# Antibody Fv variants against a DUF4174 domain-containing protein

The target was a DUF4174 domain-containing protein from Bacteriovoracales.

Target sequence: MNSVILFSFLISGMLFSGEFRVIQCDETYHNLQSKVLKKNKFLAKDLKLQLQLKKEIQGCQLIGLDGGVKASSKKIFKLETLEALINSMPMRQAELREQGQNN

Starting Fv, numbered sequentially along each chain: VH: EVQLQQSGPGLVKPSQTLSLTCAISGDSITSKGIDWNWIRQSPSRGLEWLGRTLYVDVWFNDYAVSVKSRITINPDTSKNQFSLQLNSVTPEDTAVYYCARVRLRTRGGFIHLTEAVWGQGTMVTVSS VL: QAVVTQPASVSGSPGQSITISCTGTSSDIGGYDYISWYQQHPGKAPKLIIYEVSKRPSGISYRFSGSKSGNTASLTISGLQAEDEANYYCSSGPSIYSFGGGTKVTVL

Co-folded model of the target and the binder:
Amino acid sequence: MNSVILFSFLISGMLFSGEFRVIQCDETYHNLQSKVLKKNKFLAKDLKLQLQLKKEIQGCQLIGLDGGVKASSKKIFKLETLEALINSMPMRQAELREQGQNN
Amino acid sequence: EVQLQQSGPGLVKPSQTLSLTCAISGDSITSKGIDWNWIRQSPSRGLEWLGRTLYVDVWFNDYAVSVKSRITINPDTSKNQFSLQLNSVTPEDTAVYYCARVRLRTRGGFIHLTEAVWGQGTMVTVSS
Amino acid sequence: QAVVTQPASVSGSPGQSITISCTGTSSDIGGYDYISWYQQHPGKAPKLIIYEVSKRPSGISYRFSGSKSGNTASLTISGLQAEDEANYYCSSGPSIYSFGGGTKVTVL
Repeated sequence: MNSVILFSFLISGMLFSGEFRVIQCDETYHNLQSKVLKKNKFLAKDLKLQLQLKKEIQGCQLIGLDGGVKASSKKIFKLETLEALINSMPMRQAELREQGQNN
Repeated sequence: EVQLQQSGPGLVKPSQTLSLTCAISGDSITSKGIDWNWIRQSPSRGLEWLGRTLYVDVWFNDYAVSVKSRITINPDTSKNQFSLQLNSVTPEDTAVYYCARVRLRTRGGFIHLTEAVWGQGTMVTVSS
Repeated sequence: QAVVTQPASVSGSPGQSITISCTGTSSDIGGYDYISWYQQHPGKAPKLIIYEVSKRPSGISYRFSGSKSGNTASLTISGLQAEDEANYYCSSGPSIYSFGGGTKVTVL
């Protein structure tokens, strides 16, 4: 939970902790995306999601723990889409094994 | 029923871009629960996963750390195919390249493979 | 960068049973329900023969069986035949992100 370890990942001129997955949204969609994440704060936290404003893009994009752009949307991401995409990631599958003693 | 047909040049010069295409028949590139992958095989590295693309309301890409700075996988829904581009190649990129269709099932957030169909393979040599 | 280890080769006579091991490291072993096995003949693409440790896709002979115990998954080929001579790869994980080094099976 409490990971203040700062990982230096070089991502397009931005320091990135590598502890969080980031949704970057433009001015038009930032607040709408925030509202979607707030509908289920537990899930958003479990998926390690943080939201950032990024004026240079149109819509939103999802940045993985490795700093790579994993998906882009012309508008916002639905929470169900975020869950499905993130659960498909190898690092997320490792997280699930370590969290839940697995099903 | 599902078949993957690969195409692309077998010889690429160092520092250039390797470009391959995988055409899909018997399935749609937007099919739910299906990942579209590129894998390569060489004597020195064995089988090595390179990356994937898949569709869940949006296109998603995931690349192996070893190549993520040089690789792009692009779906093309109109042609029902997906491509591989690997930039700045060296002789160490010489390998047989495979595309692969993988079906994944989800249970309680966990995913696992239930189907895998591979293309025929393309030998790519990186040499001057 | 395989996280699982396979023997380089295994041999057997026609009609015998052979077993190929696939041993994981501690971090990947908890996912052994995600083990798959691939058969590859020379010049051909790999073919999925076992998924989810022990399940056979349609069309795969019952002579191929999979199991796991502890940190080791196993592929067993019973009633060994000449056409079984091939390389066999295990893959650990939910998909095909990681492969063993492969095992060459020789039919004597």

All structures and binding effects described here were predicted by computation, and none was measured.

## 1. VH F60->E

In the starting design, the first parent, VH F60 of CDR-H2 lay against target K70, L85 and M89. Glutamate here was predicted to leave binding about the same, and the parent was kept. VH E60 reached the same residues and added a hydrogen bond to target S88, which may have offset the loss of the ring.

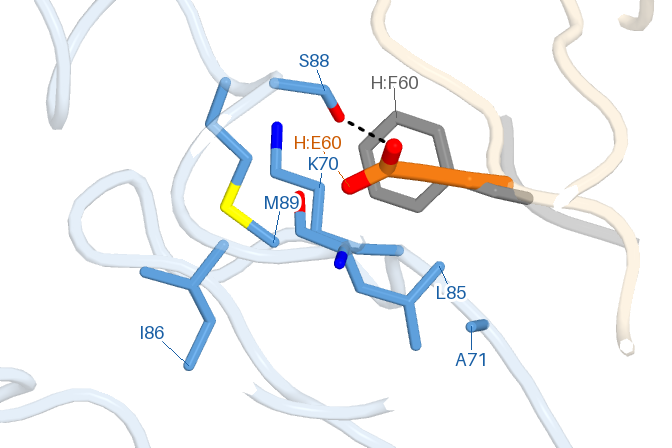
VH F60->E near target K70, L85, S88 and M89, with the old side chain gray, the new one orange and target residues blue. These views use one predicted model apiece and draw its polar contacts as dashes; a bond that most other predictions lack is treated as absent in the text.

## 2. VH W59->T + VL Y34->W

VH W59 only grazed the target strand at K70 to S72, while VL Y34 in CDR-L1 rested on target R97. This variant was predicted to bind worse. Threonine remained just as peripheral, and VL W34 lost touch with the target. Losing the R97 contact was a plausible cause, although the VH tryptophan may also have supported its own loop.

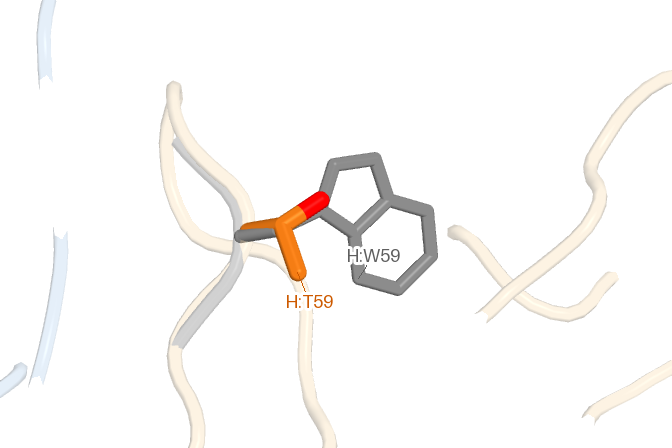
VH W59->T, with no target residue near enough to be drawn.

## 3. VH I111->V + VL G30->D

VH I111 in CDR-H3 touched target S88 and Q93 and hydrogen-bonded to Q93 through its backbone; VL G30 had no lasting contact. Together the changes were predicted to impair binding. Valine held Q93 but no longer reached S88, while the aspartate settled against target R97. The shorter VH side chain may have cost more than the aspartate supplied.

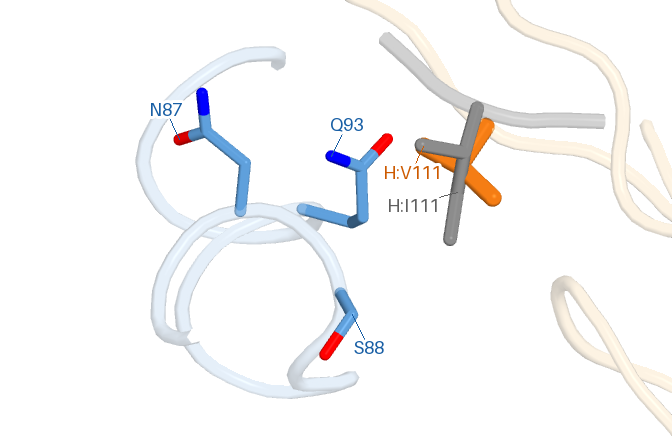
VH I111->V with target N87, S88 and Q93.

## 4. VH W59->R + VH G109->F

VH W59 sat at the margin of the target strand, and VH G109 in CDR-H3 made a backbone hydrogen bond to target Q93. The variant was expected to be a weaker binder. Arginine stayed marginal, while phenylalanine kept the bond and added target L96, so the contacts did not explain the result. Both variants lacking VH W59 had now fared poorly, hinting at a structural role.

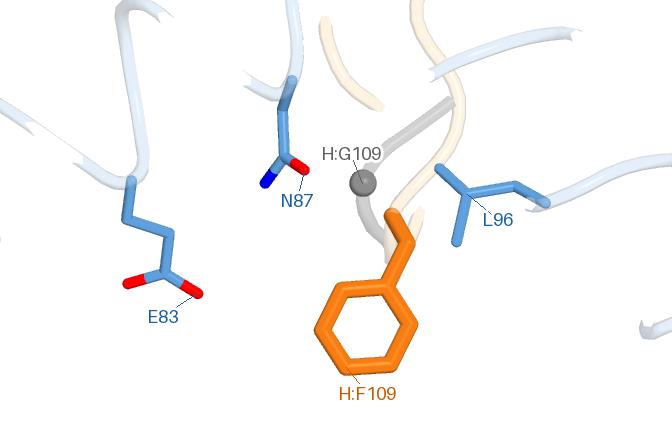
VH G109->F with target E83, N87 and L96.

## 5. VH N61->E + VH G109->W

VH N61 paired backbone to backbone with target K70, and the VH G109 backbone bonded to target Q93. Predicted binding hardly moved, and the parent stayed. The K70 pairing survived, as a main-chain interaction often can when the side chain is replaced. Tryptophan gained target L96 but gave up the Q93 bond, perhaps an even trade.

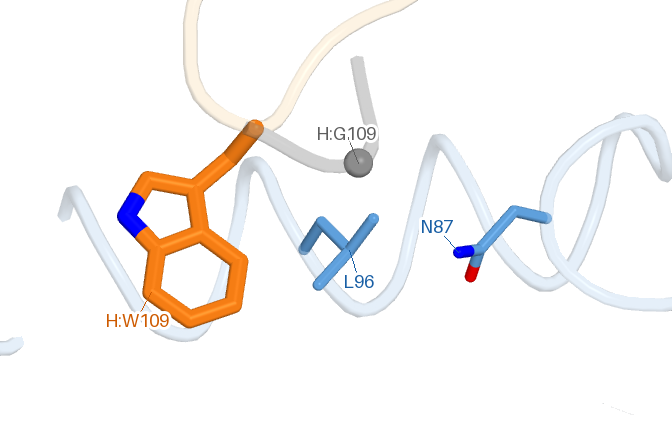
VH G109->W with target N87 and L96.

## 6. VH V56->W + VH F60->W

Both CDR-H2 residues leaned on target L85, and VH F60 also met K70 and M89. The variant was predicted to bind about as well as the parent, which was retained. VH W56 added target A84, and VH W60 spread to target L62, A71 and T81, while VH I111 lost its side-chain contact with Q93. Covering more surface was apparently not enough.

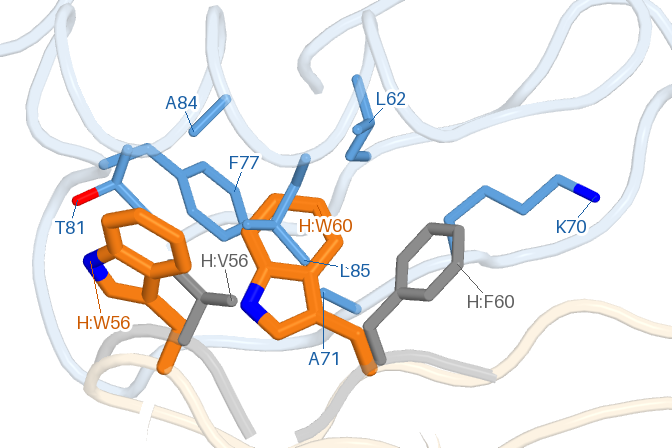
VH V56->W + VH F60->W with target L62, K70, A71, F77, T81, A84 and L85.

## 7. VH D57->Y + VL Y97->W

VH D57 hydrogen-bonded to target T81, and VL Y97 in CDR-L3 lay against target P90. This pair was predicted to impair binding severely. VH Y57 lost the bond and merely brushed T81, whereas VL W97 still met P90. The missing hydrogen bond was the visible suspect, but a poor fit of the larger VL ring could not be excluded.

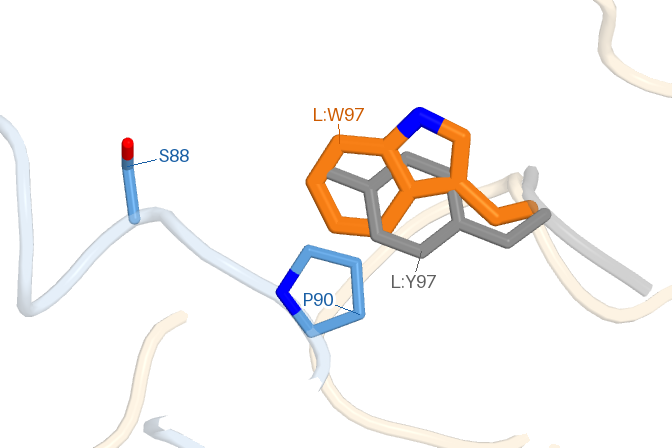
VL Y97->W with target S88 and P90.

## 8. VH F60->E + VL Y34->W

VH F60 contacted target K70, L85 and M89, and VL Y34 contacted target R97. The combination was predicted to bind worse. Glutamate behaved as in variant 1, where it was neutral alone, which implicated VL Y34->W. This time the tryptophan did touch R97, although VH R52 fitted less closely against target S88. Since both VL W34 variants fell behind, simply reaching R97 seemed insufficient.

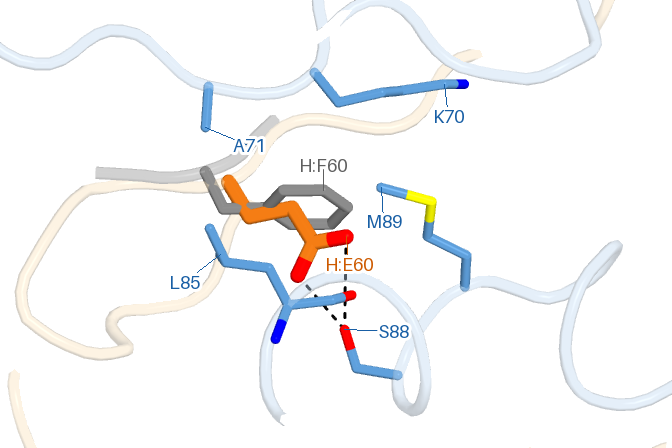
VH F60->E with target K70, A71, L85, S88 and M89.

## 9. VH I111->P

VH I111 bridged target S88 and Q93, with a backbone hydrogen bond to the latter. Proline was predicted to impair binding. The Fv shifted on the target: VH P111 lay against N87 and S88, its CDR-H3 neighbours also engaged N87, and VH F110 left R97. Proline lacks an amide hydrogen and restricts the backbone, which probably disrupted the Q93 bond and the loop's placement.

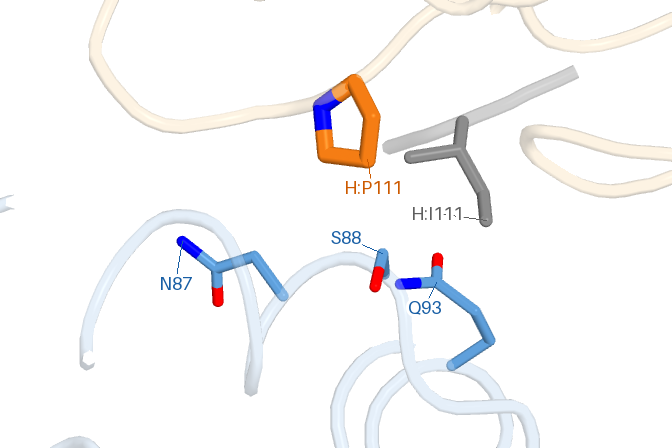
VH I111->P with target N87, S88 and Q93.

## 10. VH G108->K + VL G31->Y

Neither glycine, in CDR-H3 and CDR-L1 respectively, touched the target consistently. The changes had no clear effect on predicted binding and were not kept. Neither new side chain engaged the target, though VL Y32 picked up target G100. Both positions seemed to lie outside the working interface.

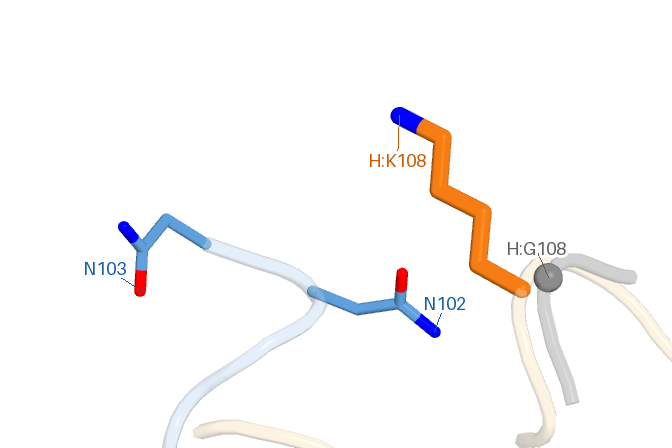
VH G108->K with target N102 and N103.

## 11. VH F60->Y + VL P94->D

VH F60 covered target K70, L85 and M89, while VL P94 in CDR-L3 touched target Q93. The variant was expected to be neither stronger nor weaker as a binder, so the parent stood. Tyrosine preserved the ring's contacts, but aspartate left Q93 and only skimmed target R97. VH R52 loosened on target S88, possibly balanced by new contacts of VH D57 and V58 with target T81 and F77.

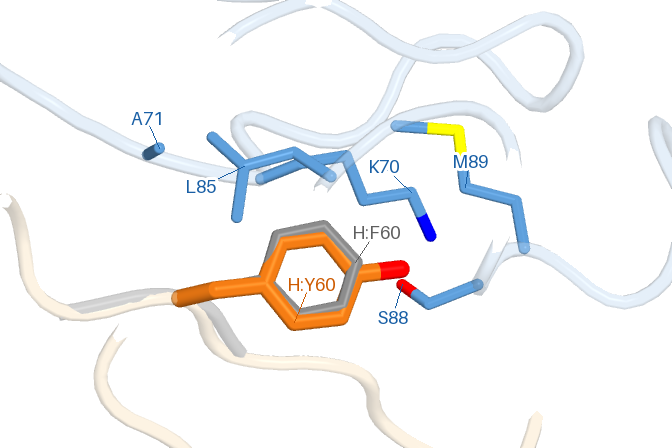
VH F60->Y with target K70, A71, L85, S88 and M89.

## 12. VH F60->Q + VH G109->K

The parent had VH F60 against target K70, L85 and M89, and VH G109 bonded to Q93. Predicted binding was essentially unchanged, and neither change was adopted. Glutamine gave up M89 but hydrogen-bonded to the L85 backbone. Lysine kept the Q93 bond, reached L96 and formed a salt bridge with target D46, yet also approached target R92, whose positive charge may have cancelled the benefit.

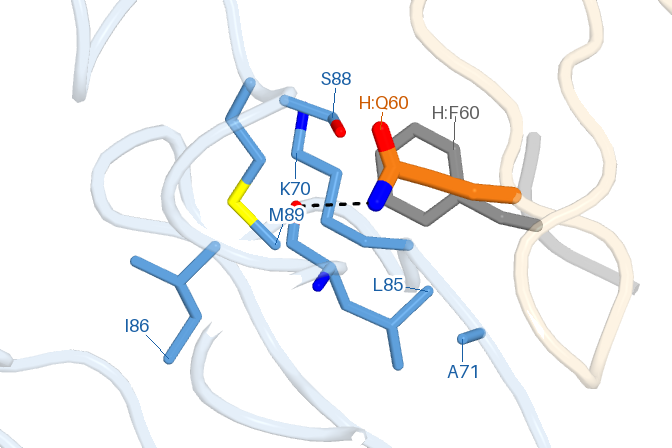
VH F60->Q with target K70, A71, L85, I86, S88 and M89.

## 13. VH L54->F

VH L54 in CDR-H2 made no persistent contact with the target. Phenylalanine was predicted to improve binding, and this variant became the parent. The ring settled on target L85 and S88, about a helical turn apart, probably covering surface that leucine could not reach. VH D57 and V58 gained contact with target T81 and F77, while VH V56 eased off L85 and VL P94 off Q93.

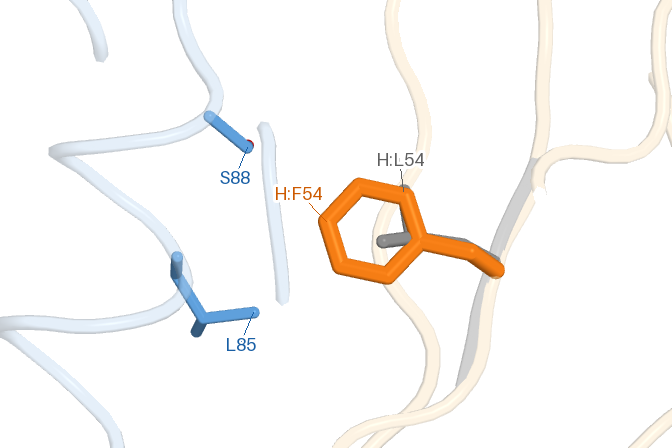
VH L54->F with target L85 and S88.

## 14. VH F110->L + VL S95->G

In the new parent, VH F110 in CDR-H3 lay across target L96 and R97, and VL S95 in CDR-L3 stood clear of the target. The variant was predicted to bind better, and both changes were carried forward. Leucine kept the same partners and glycine found none, but VL Y34 and P94 regained target R97 and Q93. A smaller side chain or a more flexible CDR-L3 may have let VL settle closer.

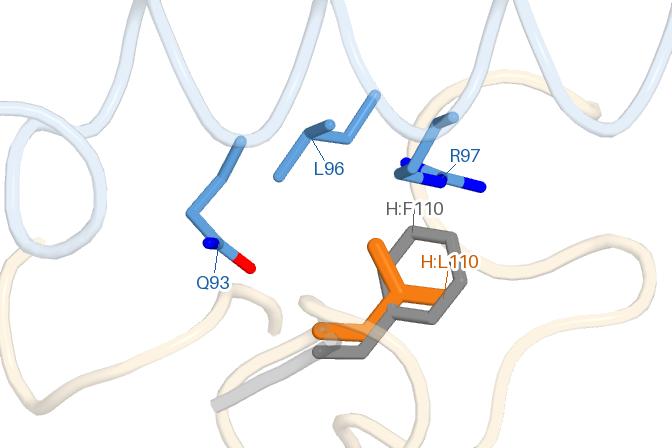
VH F110->L with target Q93, L96 and R97.

## 15. VH V56->H + VL D33->N

By now VH V56 only skirted target T81, A84 and L85, and VL D33 in CDR-L1 did not engage the target. Expected to be a stronger binder, this variant took over as parent with both changes. Histidine rested against T81 and A84, VH R52 gained a hydrogen bond to S88, and VH V58 touched F77. The imidazole plausibly suited this partly polar helical surface, although asparagine, still out of contact, could have helped indirectly by removing a charge.

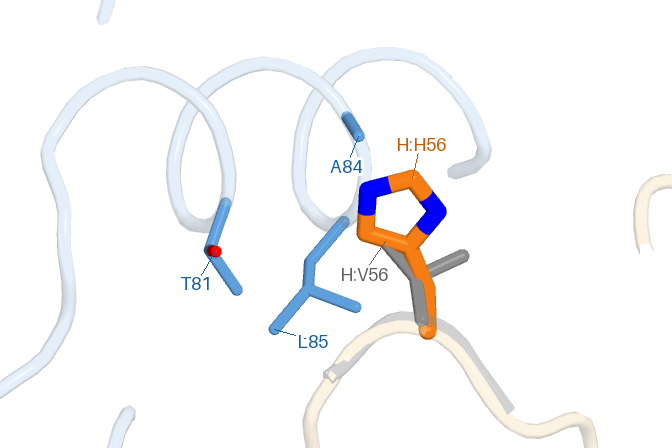
VH V56->H with target T81, A84 and L85.

## 16. VH L110->S

VH L110 sat against target L96 and R97. With serine, the Fv was predicted to bind worse, and leucine stayed. VH S110 lost both partners and only grazed target Q93, while VH I111 slipped off S88. The site seemed to need enough nonpolar bulk to meet L96 and the aliphatic stem of R97, which both leucine and phenylalanine offered.

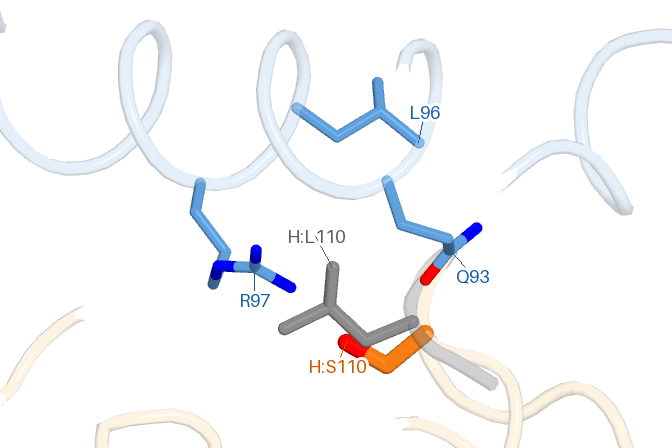
VH L110->S with target Q93, L96 and R97.

## 17. VH R52->S + VL Y34->F

VH R52 in CDR-H2 lay against target S88 and hydrogen-bonded to its side chain and backbone, while VL Y34 now hydrogen-bonded to target R97. The changes were predicted to impair binding and were dropped. Serine fell short of the target, phenylalanine hardly reached R97, and VH L110 also lost R97. A new bond from VL Y97 to the S88 backbone apparently did not compensate. Either change could have been responsible, since each removed hydrogen bonding.

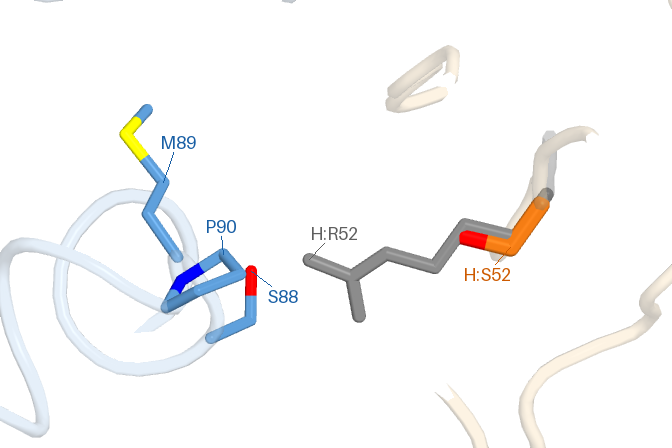
VH R52->S with target S88, M89 and P90.

## The final design and what the target wanted

Variant 15 was the best overall, carrying VH L54->F + VH V56->H + VH F110->L + VL D33->N + VL S95->G. Its interface was modelled with confidence, and it was predicted to bind far better than the starting design.

Final Fv: VH: EVQLQQSGPGLVKPSQTLSLTCAISGDSITSKGIDWNWIRQSPSRGLEWLGRTFYHDVWFNDYAVSVKSRITINPDTSKNQFSLQLNSVTPEDTAVYYCARVRLRTRGGLIHLTEAVWGQGTMVTVSS VL: QAVVTQPASVSGSPGQSITISCTGTSSDIGGYNYISWYQQHPGKAPKLIIYEVSKRPSGISYRFSGSKSGNTASLTISGLQAEDEANYYCSSGPGIYSFGGGTKVTVL

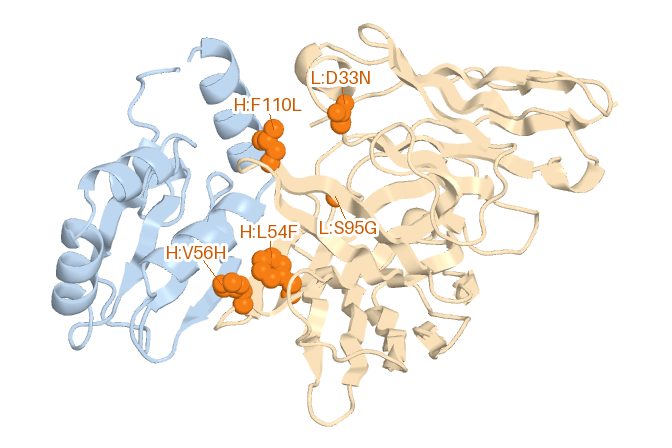
The final complex, with the target pale blue, the Fv pale orange and the side chains that differ from the start as orange spheres.

The predictions favored close coverage of the target's helical surface from T81 to R97. An aromatic ring at VH 54 against target L85 and S88 was the only gain isolated to one change. Around it, the preferred design had histidine at VH 56 on T81 and A84, aspartate at VH 57 bonding to T81, and the long arginine at VH 52 bonding to S88. Further along, it used nonpolar side chains at VH 110 for L96 and R97 and at VH 111 for S88 and Q93, with tyrosines at VL 34 for R97 and VL 97 for P90.

Target K70 was held by the VH 61 backbone and a salt bridge from VH D62. The adjacent VH 60 accepted aromatic and polar side chains without predicted gain, and bulk at VH 108 or 109 brought no evident advantage.

The predictions argued most directly against serine at VH 110, proline at VH 111 and tryptophan at VL 34. On the weaker evidence of paired changes, they also favored keeping VH R52, W59 and I111, the hydroxyl of VL Y34, and especially VH D57 and VL Y97, whose joint replacement caused the largest predicted loss.